Recognition of the UPF0102 protein BN582_00935 by a designed nanobody

The target was the UPF0102 protein BN582_00935, from Eubacteriales: MKSQAKGKLGECIARIYLRLHLYKILEKNFRTNTGEIDIIAKKGETIVFVEVKFRTNTEKGLPREAVNYRKQKHIQNTALCYLKYKNCMESDIRFDVIEILNFKITHIKNAF

The starting binder was a nanobody: EVQLVESGGGLVEAGGSLRLSCVASGLTSEIYVMAWFRQVPGQEREFVSHIKWSDGSTYYADSVKGRFTISRDNAKNAMYLQMNELKPDDTAVYYCAATTFRVESYSLPRSYQFWGQGTQVTVSS

Modelled complex:
């Protein structure tokens, strides 16, 4: 499976997982000139920005530590754009990671 | 974009005082919280104090409570840190930080979107 196809599959799995855990999916692959956010979801009144990582058993490291500073910055800048665009700057927010490793889904809340 | 510039660092004898300043520029009307962090080389950034921009409420790390006072001047888009009774252990690079986000905790570096360049504070024994 090509890495791009694995990424798309991982994002689809993550959205299903989130819906099953009563998150409302607001956007998928939200893109601006500052970057892209894989999933934007809502749980209660909190807007949750989700980075999806599809990993194999050959990759090592903690998921939270694996989202490097530059990637985190791009996601944060893009989240700010989203909040301005939707006029919801006063909403509570959270940045999460969903890791899919060897068919196991790990949802890391407040990952960055 | 928000830009942060610190000033006021320097060398001071133990027991002395310094006042740090941080001036924000750019799209500052969106700032929700500003904070001071400090870092000793080889260590993680340590939380010092934060101030909520809307209502001025403050919070301090235990290690500085009673000695440091954070304040703001909304007209100048400036935040200050008055540091009294300085100890050699206060020696560090002090960073100004700001966020527009409403998050769970404001004592963590990851909660902040914008950072200044840092200003060195050195406390001699």
């Amino acid at each position: 499976m090509k890495s791009q196809a694995k990424g798309k599959l991982g994002e689809c799995i993550a959205r299903i997982y989130l819906r099953l855990h009563l998150y409302k999916i607001l956007e998928k692959n939200f893109r601006t000139n500052t970057g892209e956010i894989d999933i934007i979801a809502k749980k209660g009144e909190t807007i949750v920005f989700v980075e999806v990582k599809f990993r194999t058993n050959t990759e090592k490291g903690l998921p939270r530590e694996a989202v490097n500073y530059r990637k985190q910055k791009h996601i944060q800048n893009t989240a700010l754009c989203y909040l301005k665009y939707k006029n919801c700057m006063e909403s509570d927010i959270r940045f999460d990671v969903i890791e899919i490793l060897n068919f196991k889904i790990t949802h890391i809340k407040n990952a960055f | 974009e928000v830009q942060l510039v610190e000033s006021g660092g320097g060398l001071v004898e133990a027991g002395g005082s310094l006042r740090l300043s941080c001036v924000a520029s750019g799209l500052t009307s969106e700032i929700y919280v500003m904070a001071w962090f400090r870092q000793v080389p080889g260590q993680e950034r340590e939380f010092v104090s934060h101030i909520k921009w809307s209502d001025g409420s403050t919070y301090y790390a235990d290690s500085v409570k009673g000695r440091f006072t954070i304040s703001r001047d909304n007209a100048k888009n400036a935040m200050y840190l008055q540091m009294n009774e300085l100890k050699p252990d206060d020696t560090a690079v002090y960073y100004c930080a700001a966020t527009t986000f409403r998050v769970e905790s404001y004592s963590l570096p990851r909660s902040y979107q914008f950072w200044g360049q840092g200003t060195q504070v050195t406390v001699s024994s």

The site comprised a helical face of the target, bearing Lys73, Gln76, Leu80, Leu83 and Lys84, a strand bearing Ile93 and Phe95, and loops around Glu90 and Asn110. Residues are numbered sequentially along each chain, without an antibody scheme. All structures and binding effects described here were predicted rather than measured.

The starting binder engaged mainly through its third hypervariable loop, CDR3. Its Phe101 lay against target Gln76, Leu80, Leu83, Ile93 and Phe95, while its Arg102 rested on Glu90 and paired backbone to backbone with Ile93. Binder Glu104 hydrogen-bonded to target Asn110, and binder Arg110 and Gln113 made backbone hydrogen bonds to Gln76 and Lys73, respectively. From CDR1, Glu30 formed a salt bridge with target Lys84. Each trial modified the best design so far, the incumbent, and was compared with it.

The first trial, R110K in CDR3, improved predicted binding. Besides its bond to target Gln76, the arginine had leaned on target Phe112. The lysine instead lay against target Asn110 and hydrogen-bonded to its backbone. Since the charge was conserved, the gain may have come from a better fit of the smaller amino group beside this loop. The replacement was kept.

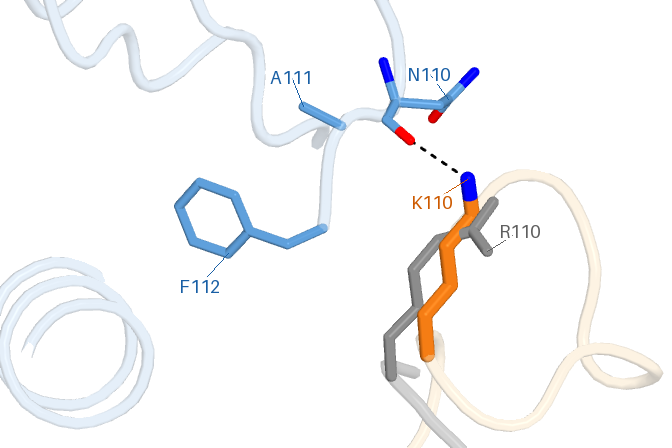
R110K is shown with target Asn110, Ala111 and Phe112, the old side chain in gray, the new in orange and the target's residues in blue. Here and below, any dashes link polar atoms that lie close in one sampled model; some don't hold up in repeat predictions, and the text doesn't count them.

The second trial introduced S54R in CDR2 and left predicted binding essentially unchanged. Neither serine nor arginine held a steady contact with the target, so the added charge had no evident partner in this design. The incumbent stood.

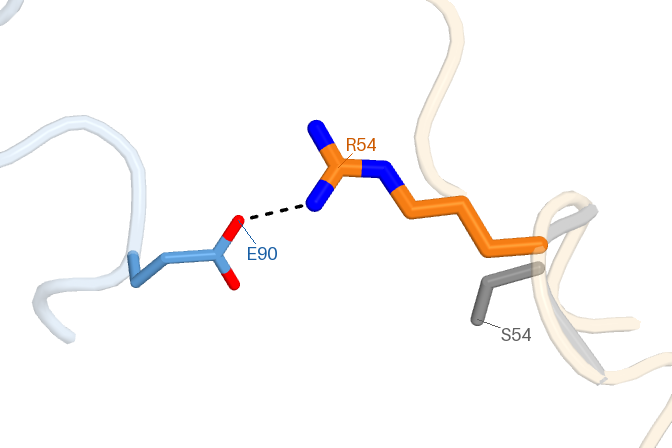
S54R is shown with target Glu90.

In the third trial, V103R and S111H together improved predicted binding greatly. Binder Val103 had only grazed target Ile93, whereas Arg103 packed against it and hydrogen-bonded to the backbone of target Phe112. Arginine can do both because it has a long hydrocarbon stem and a hydrogen-donating tip. Binder His111 brushed target Asn110, where serine had made no lasting contact. The contacts suggested Arg103 as the larger contributor, although the trial did not separate the two. Both CDR3 replacements were carried forward.

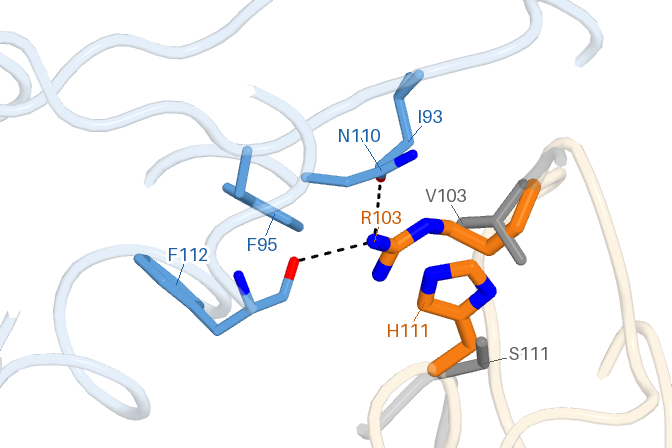
V103R and S111H are shown with target Ile93, Phe95, Asn110 and Phe112.

The fourth trial paired F101W with Q113K, and predicted binding was sharply reduced. In the incumbent, Phe101 sat among target Gln76, Ala79, Leu80, Leu83, Ile93 and Phe95, and Gln113 made a backbone hydrogen bond to target Lys73. The variant could not be placed reliably on the target, so its contacts were unknown. Tryptophan may have fitted poorly in the largely nonpolar patch between helix and strand, but a new positive charge near target Lys73 could also have contributed. Neither replacement was kept.

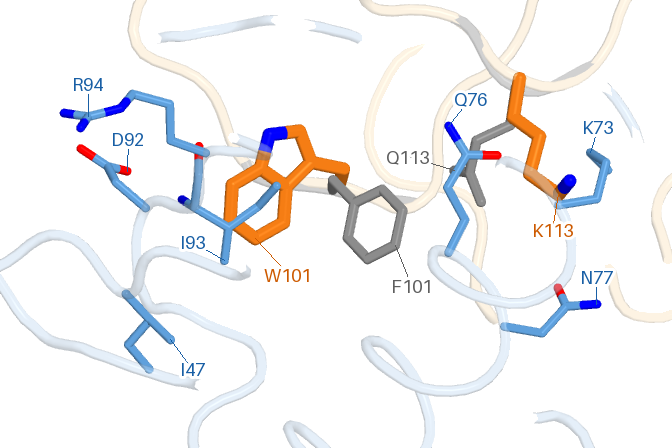
F101W and Q113K are laid onto the earlier design's pose, with target Ile47, Lys73, Gln76, Asn77, Asp92, Ile93 and Arg94.

Y32N, S54R and T100H, combined in the fifth trial, improved predicted binding. In CDR3, Thr100 had barely reached target Leu80 and Met89, while the broader histidine ring settled against Leu80. Binder Arg54 now formed a salt bridge with target Glu90, and the unaltered Arg102 gained one with target Asp92. Position 32, in CDR1, had no steady contact before or after. Because S54R had been neutral alone in an earlier design, any benefit from it probably depended on other replacements. All three entered the incumbent.

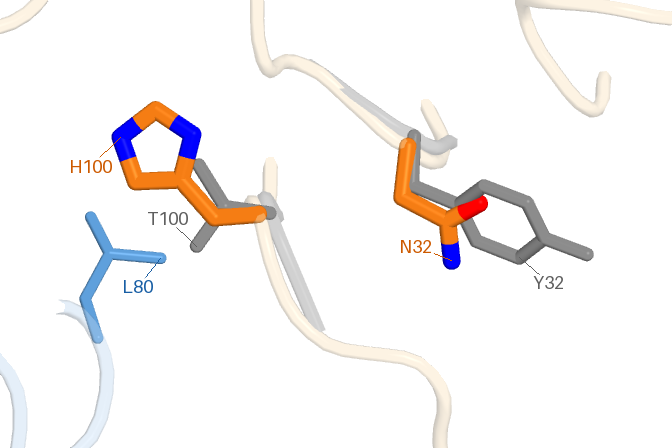
T100H and Y32N are shown with target Leu80.

With E30D and K52R, in the sixth trial, predicted binding was about unchanged. The shorter Asp30 preserved the salt bridge to target Lys84, suggesting some latitude in the length of the acid. Binder position 52, in CDR2, engaged the target with neither lysine nor arginine. The incumbent was retained.

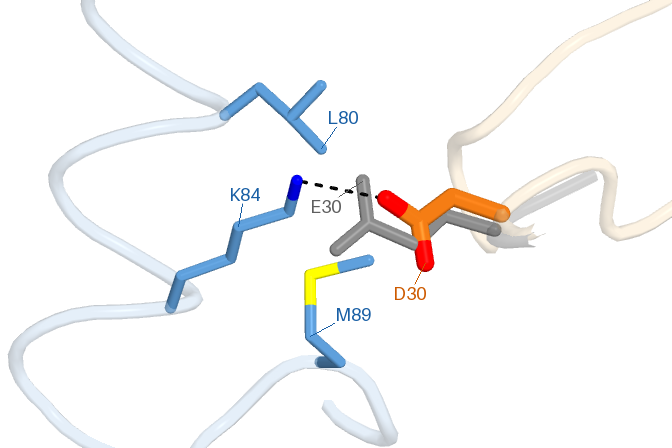
E30D is shown with target Leu80, Lys84 and Met89.

The seventh trial, H100F with H111Y, left predicted binding effectively unchanged. Phenylalanine lay on target Leu80 as histidine had, so that contact apparently did not need the ring nitrogens. Binder Tyr111 met target Asn110 more fully than His111 had, and Arg103 gained a hydrogen bond to the backbone of target Ile93. These additions brought no clear advantage, and both histidines stayed.

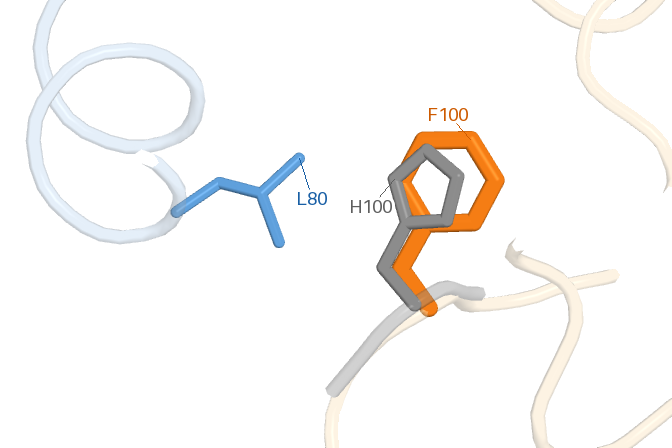
H100F is shown with target Leu80.

The eighth trial brought together E30L, R54K and F114Q, which reduced predicted binding. Binder Leu30 only skimmed target Leu80 and Lys84, having no charge with which to keep the salt bridge. Lys54, though positive, did not maintain the arginine's bridge to target Glu90. In CDR3, Gln114 lost the phenylalanine's faint contact with target Lys73, while Gln113 came to rest on target Gln76. Loss of the ion pairs was a plausible cause, but their separate shares were unresolved. The variant was set aside.

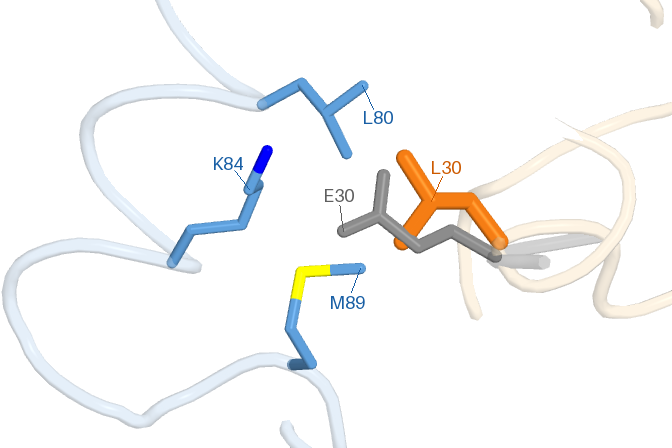
E30L is shown with target Leu80, Lys84 and Met89.

When the ninth trial combined F101M and E104H, predicted binding was greatly reduced. No dependable bound arrangement emerged. In the incumbent, Phe101 had spanned the target's helix and strand, and Glu104 had hydrogen-bonded to target Asn110. Methionine is nonpolar but flexible, and may have been a poor substitute for a rigid, flat ring. Removal of the acid at position 104 could also have mattered. The incumbent remained.

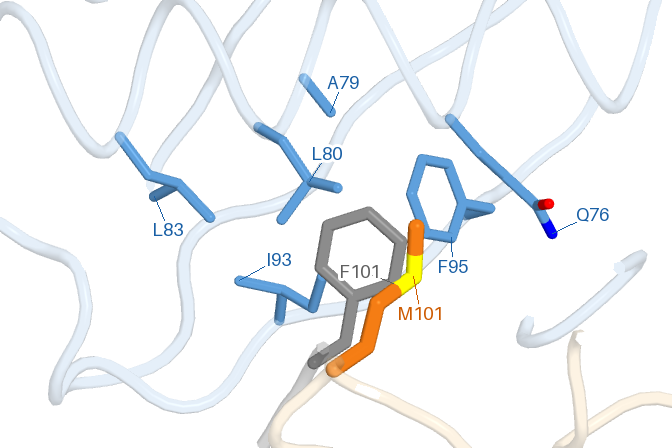
F101M is shown with target Gln76, Ala79, Leu80, Leu83, Ile93 and Phe95.

The tenth trial made H100F, R103Y and K110R, reducing predicted binding by a wide margin. Binder Phe100 kept the contact with target Leu80, as in the seventh trial. Tyr103 lay against target Ile93 and Phe95 but lacked the hydrogen bonds that Arg103 by then made to target Asn110 and the backbone of Phe112. Binder Arg110 bonded to the backbone of target Asn110 and Ala111 and rested on Ala111 and Phe112. The extra packing apparently did not make up for the lost polar contacts at position 103, although undoing the first trial's replacement may have added to the cost. None was adopted.

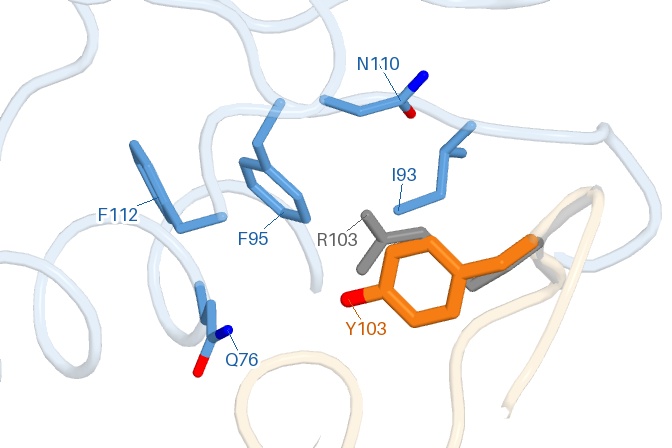
R103Y is shown with target Gln76, Ile93, Phe95, Asn110 and Phe112.

After S105D, the eleventh trial, predicted binding was practically unchanged. Although this CDR3 position directly followed a run of interface residues, neither serine nor aspartate engaged the target steadily. Serine was retained.

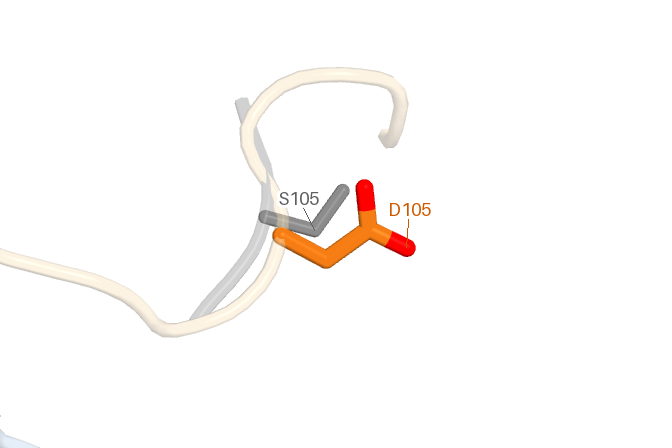
S105D is shown, with no target residue close enough to be drawn.

The twelfth trial combined R54K, F101Q and H111S, and predicted binding was severely reduced. The variant had no trustworthy placement from which to read contacts. It altered the binder's salt-bridge partner for target Glu90, its ring on the nonpolar patch and its light touch on target Asn110. Putting a polar amide against leucine, isoleucine and phenylalanine was a likely penalty, though not one tested alone. The replacements were discarded.

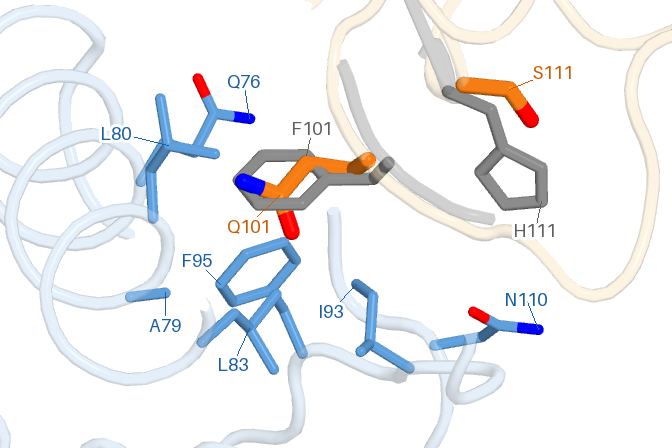
F101Q and H111S are laid onto the earlier design's pose, with target Gln76, Ala79, Leu80, Leu83, Ile93, Phe95 and Asn110.

L108E, in the thirteenth trial, left predicted binding about unchanged. Exchanging a hydrocarbon for an acid was a large chemical step, but neither side chain at this CDR3 position had a stable partner on the target. The incumbent kept its leucine.

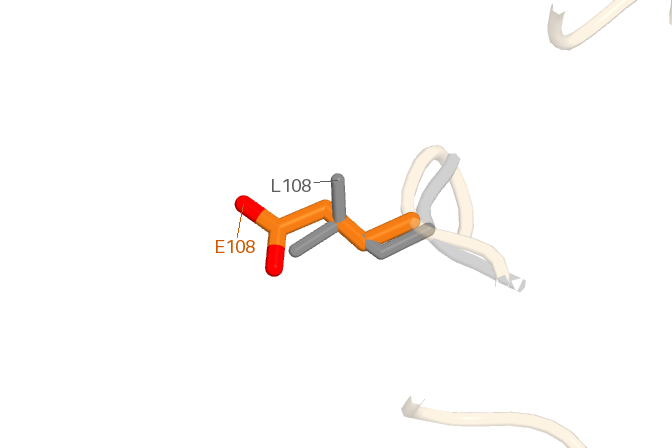
L108E is shown, with no target residue near enough to appear.

In the fourteenth trial, R54S, H100N and R103V reduced predicted binding. Binder Ser54 gave up the salt bridge to target Glu90, and Val103 gave up the hydrogen bonds to target Asn110 and Phe112. Asn100 still lay against target Leu80, and Val103 against Ile93. Since packing persisted, the missing polar contacts offered the likelier explanation. The variant was dropped.

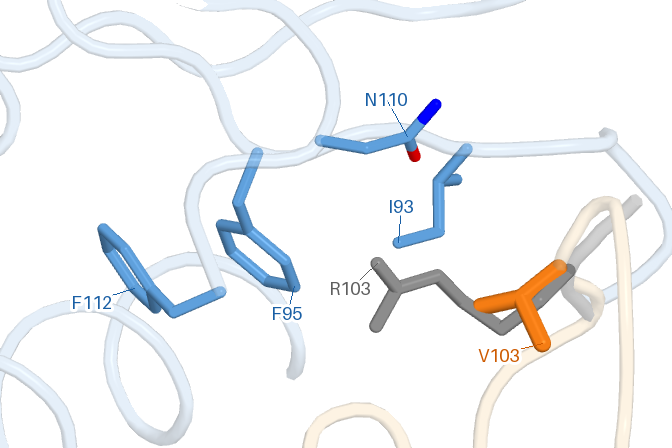
R103V is shown with target Ile93, Phe95, Asn110 and Phe112.

The fifteenth trial made K52R alone, and predicted binding was essentially unchanged. As in the sixth trial, neither basic side chain at this CDR2 position held on to the target. Lysine stayed.

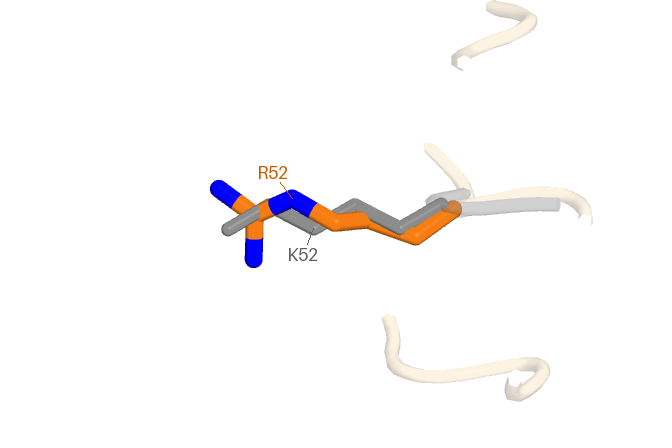
K52R is shown, with no target residue close enough to be drawn.

R103M, the sixteenth trial, greatly reduced predicted binding. Methionine preserved the packing against target Ile93 but could not donate the arginine's hydrogen bonds to target Asn110 and the Phe112 backbone. This single replacement isolated position 103 and implicated the charged tip, which tyrosine and valine had also lacked. The contacts did not explain why the valine-containing variant had lost less. Arginine was retained.

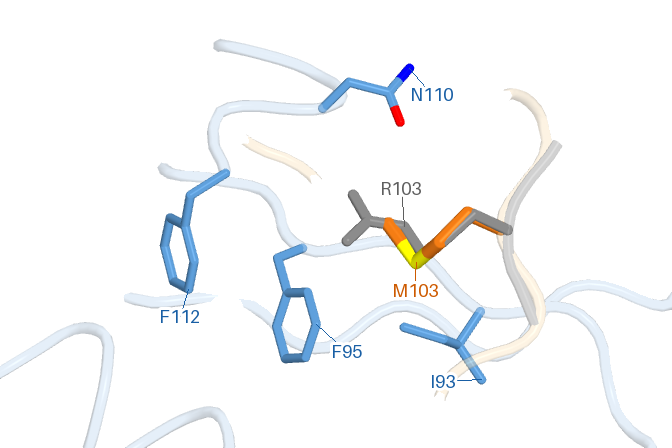
R103M is shown with target Ile93, Phe95, Asn110 and Phe112.

The best design overall was that of the fifth trial, carrying Y32N, S54R, T100H, V103R, R110K and S111H. Its predicted binding was greatly improved over the start, and its interface was modelled with confidence.

Its sequence was: EVQLVESGGGLVEAGGSLRLSCVASGLTSEINVMAWFRQVPGQEREFVSHIKWRDGSTYYADSVKGRFTISRDNAKNAMYLQMNELKPDDTAVYYCAATHFRRESYSLPKHYQFWGQGTQVTVSS

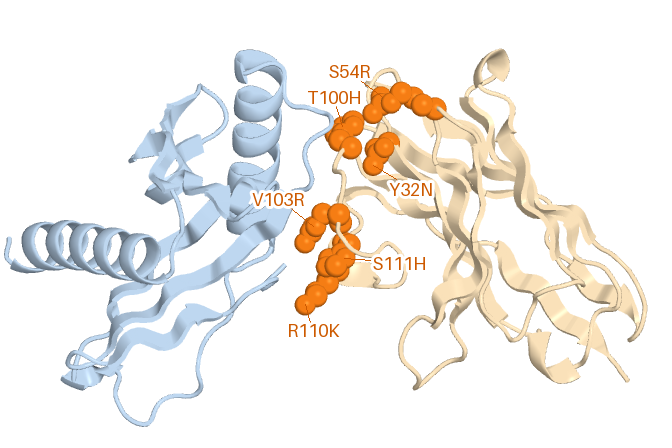
The final complex is shown with the target in pale blue, the binder in pale orange and the side chains that differ from the start as orange spheres.

Against this target, the predictions favored a CDR3 that covered the nonpolar patch and made polar contacts with the loops on either side. At its center were Phe101, between the target's helix and strand; Arg102, paired with the backbone of target Ile93 and bridged to Glu90 and Asp92; and Arg103, reaching across target Ile93 to Asn110 and Phe112. Lysine was preferred to arginine at binder position 110, and Glu104 supplied a further hydrogen bond to target Asn110. Histidine or phenylalanine served at position 100, against target Leu80. Outside CDR3, the favored designs had an acid at position 30 for target Lys84 and arginine at position 54 for target Glu90.

The predictions argued most directly against replacing Arg103 with a side chain that offered only packing. They also disfavored every variant that lost Phe101 or broke the flanking salt bridges, though each of those carried other replacements. The changes tried at binder positions 52, 105 and 108, which had no steady contact with the target, offered no predicted gain.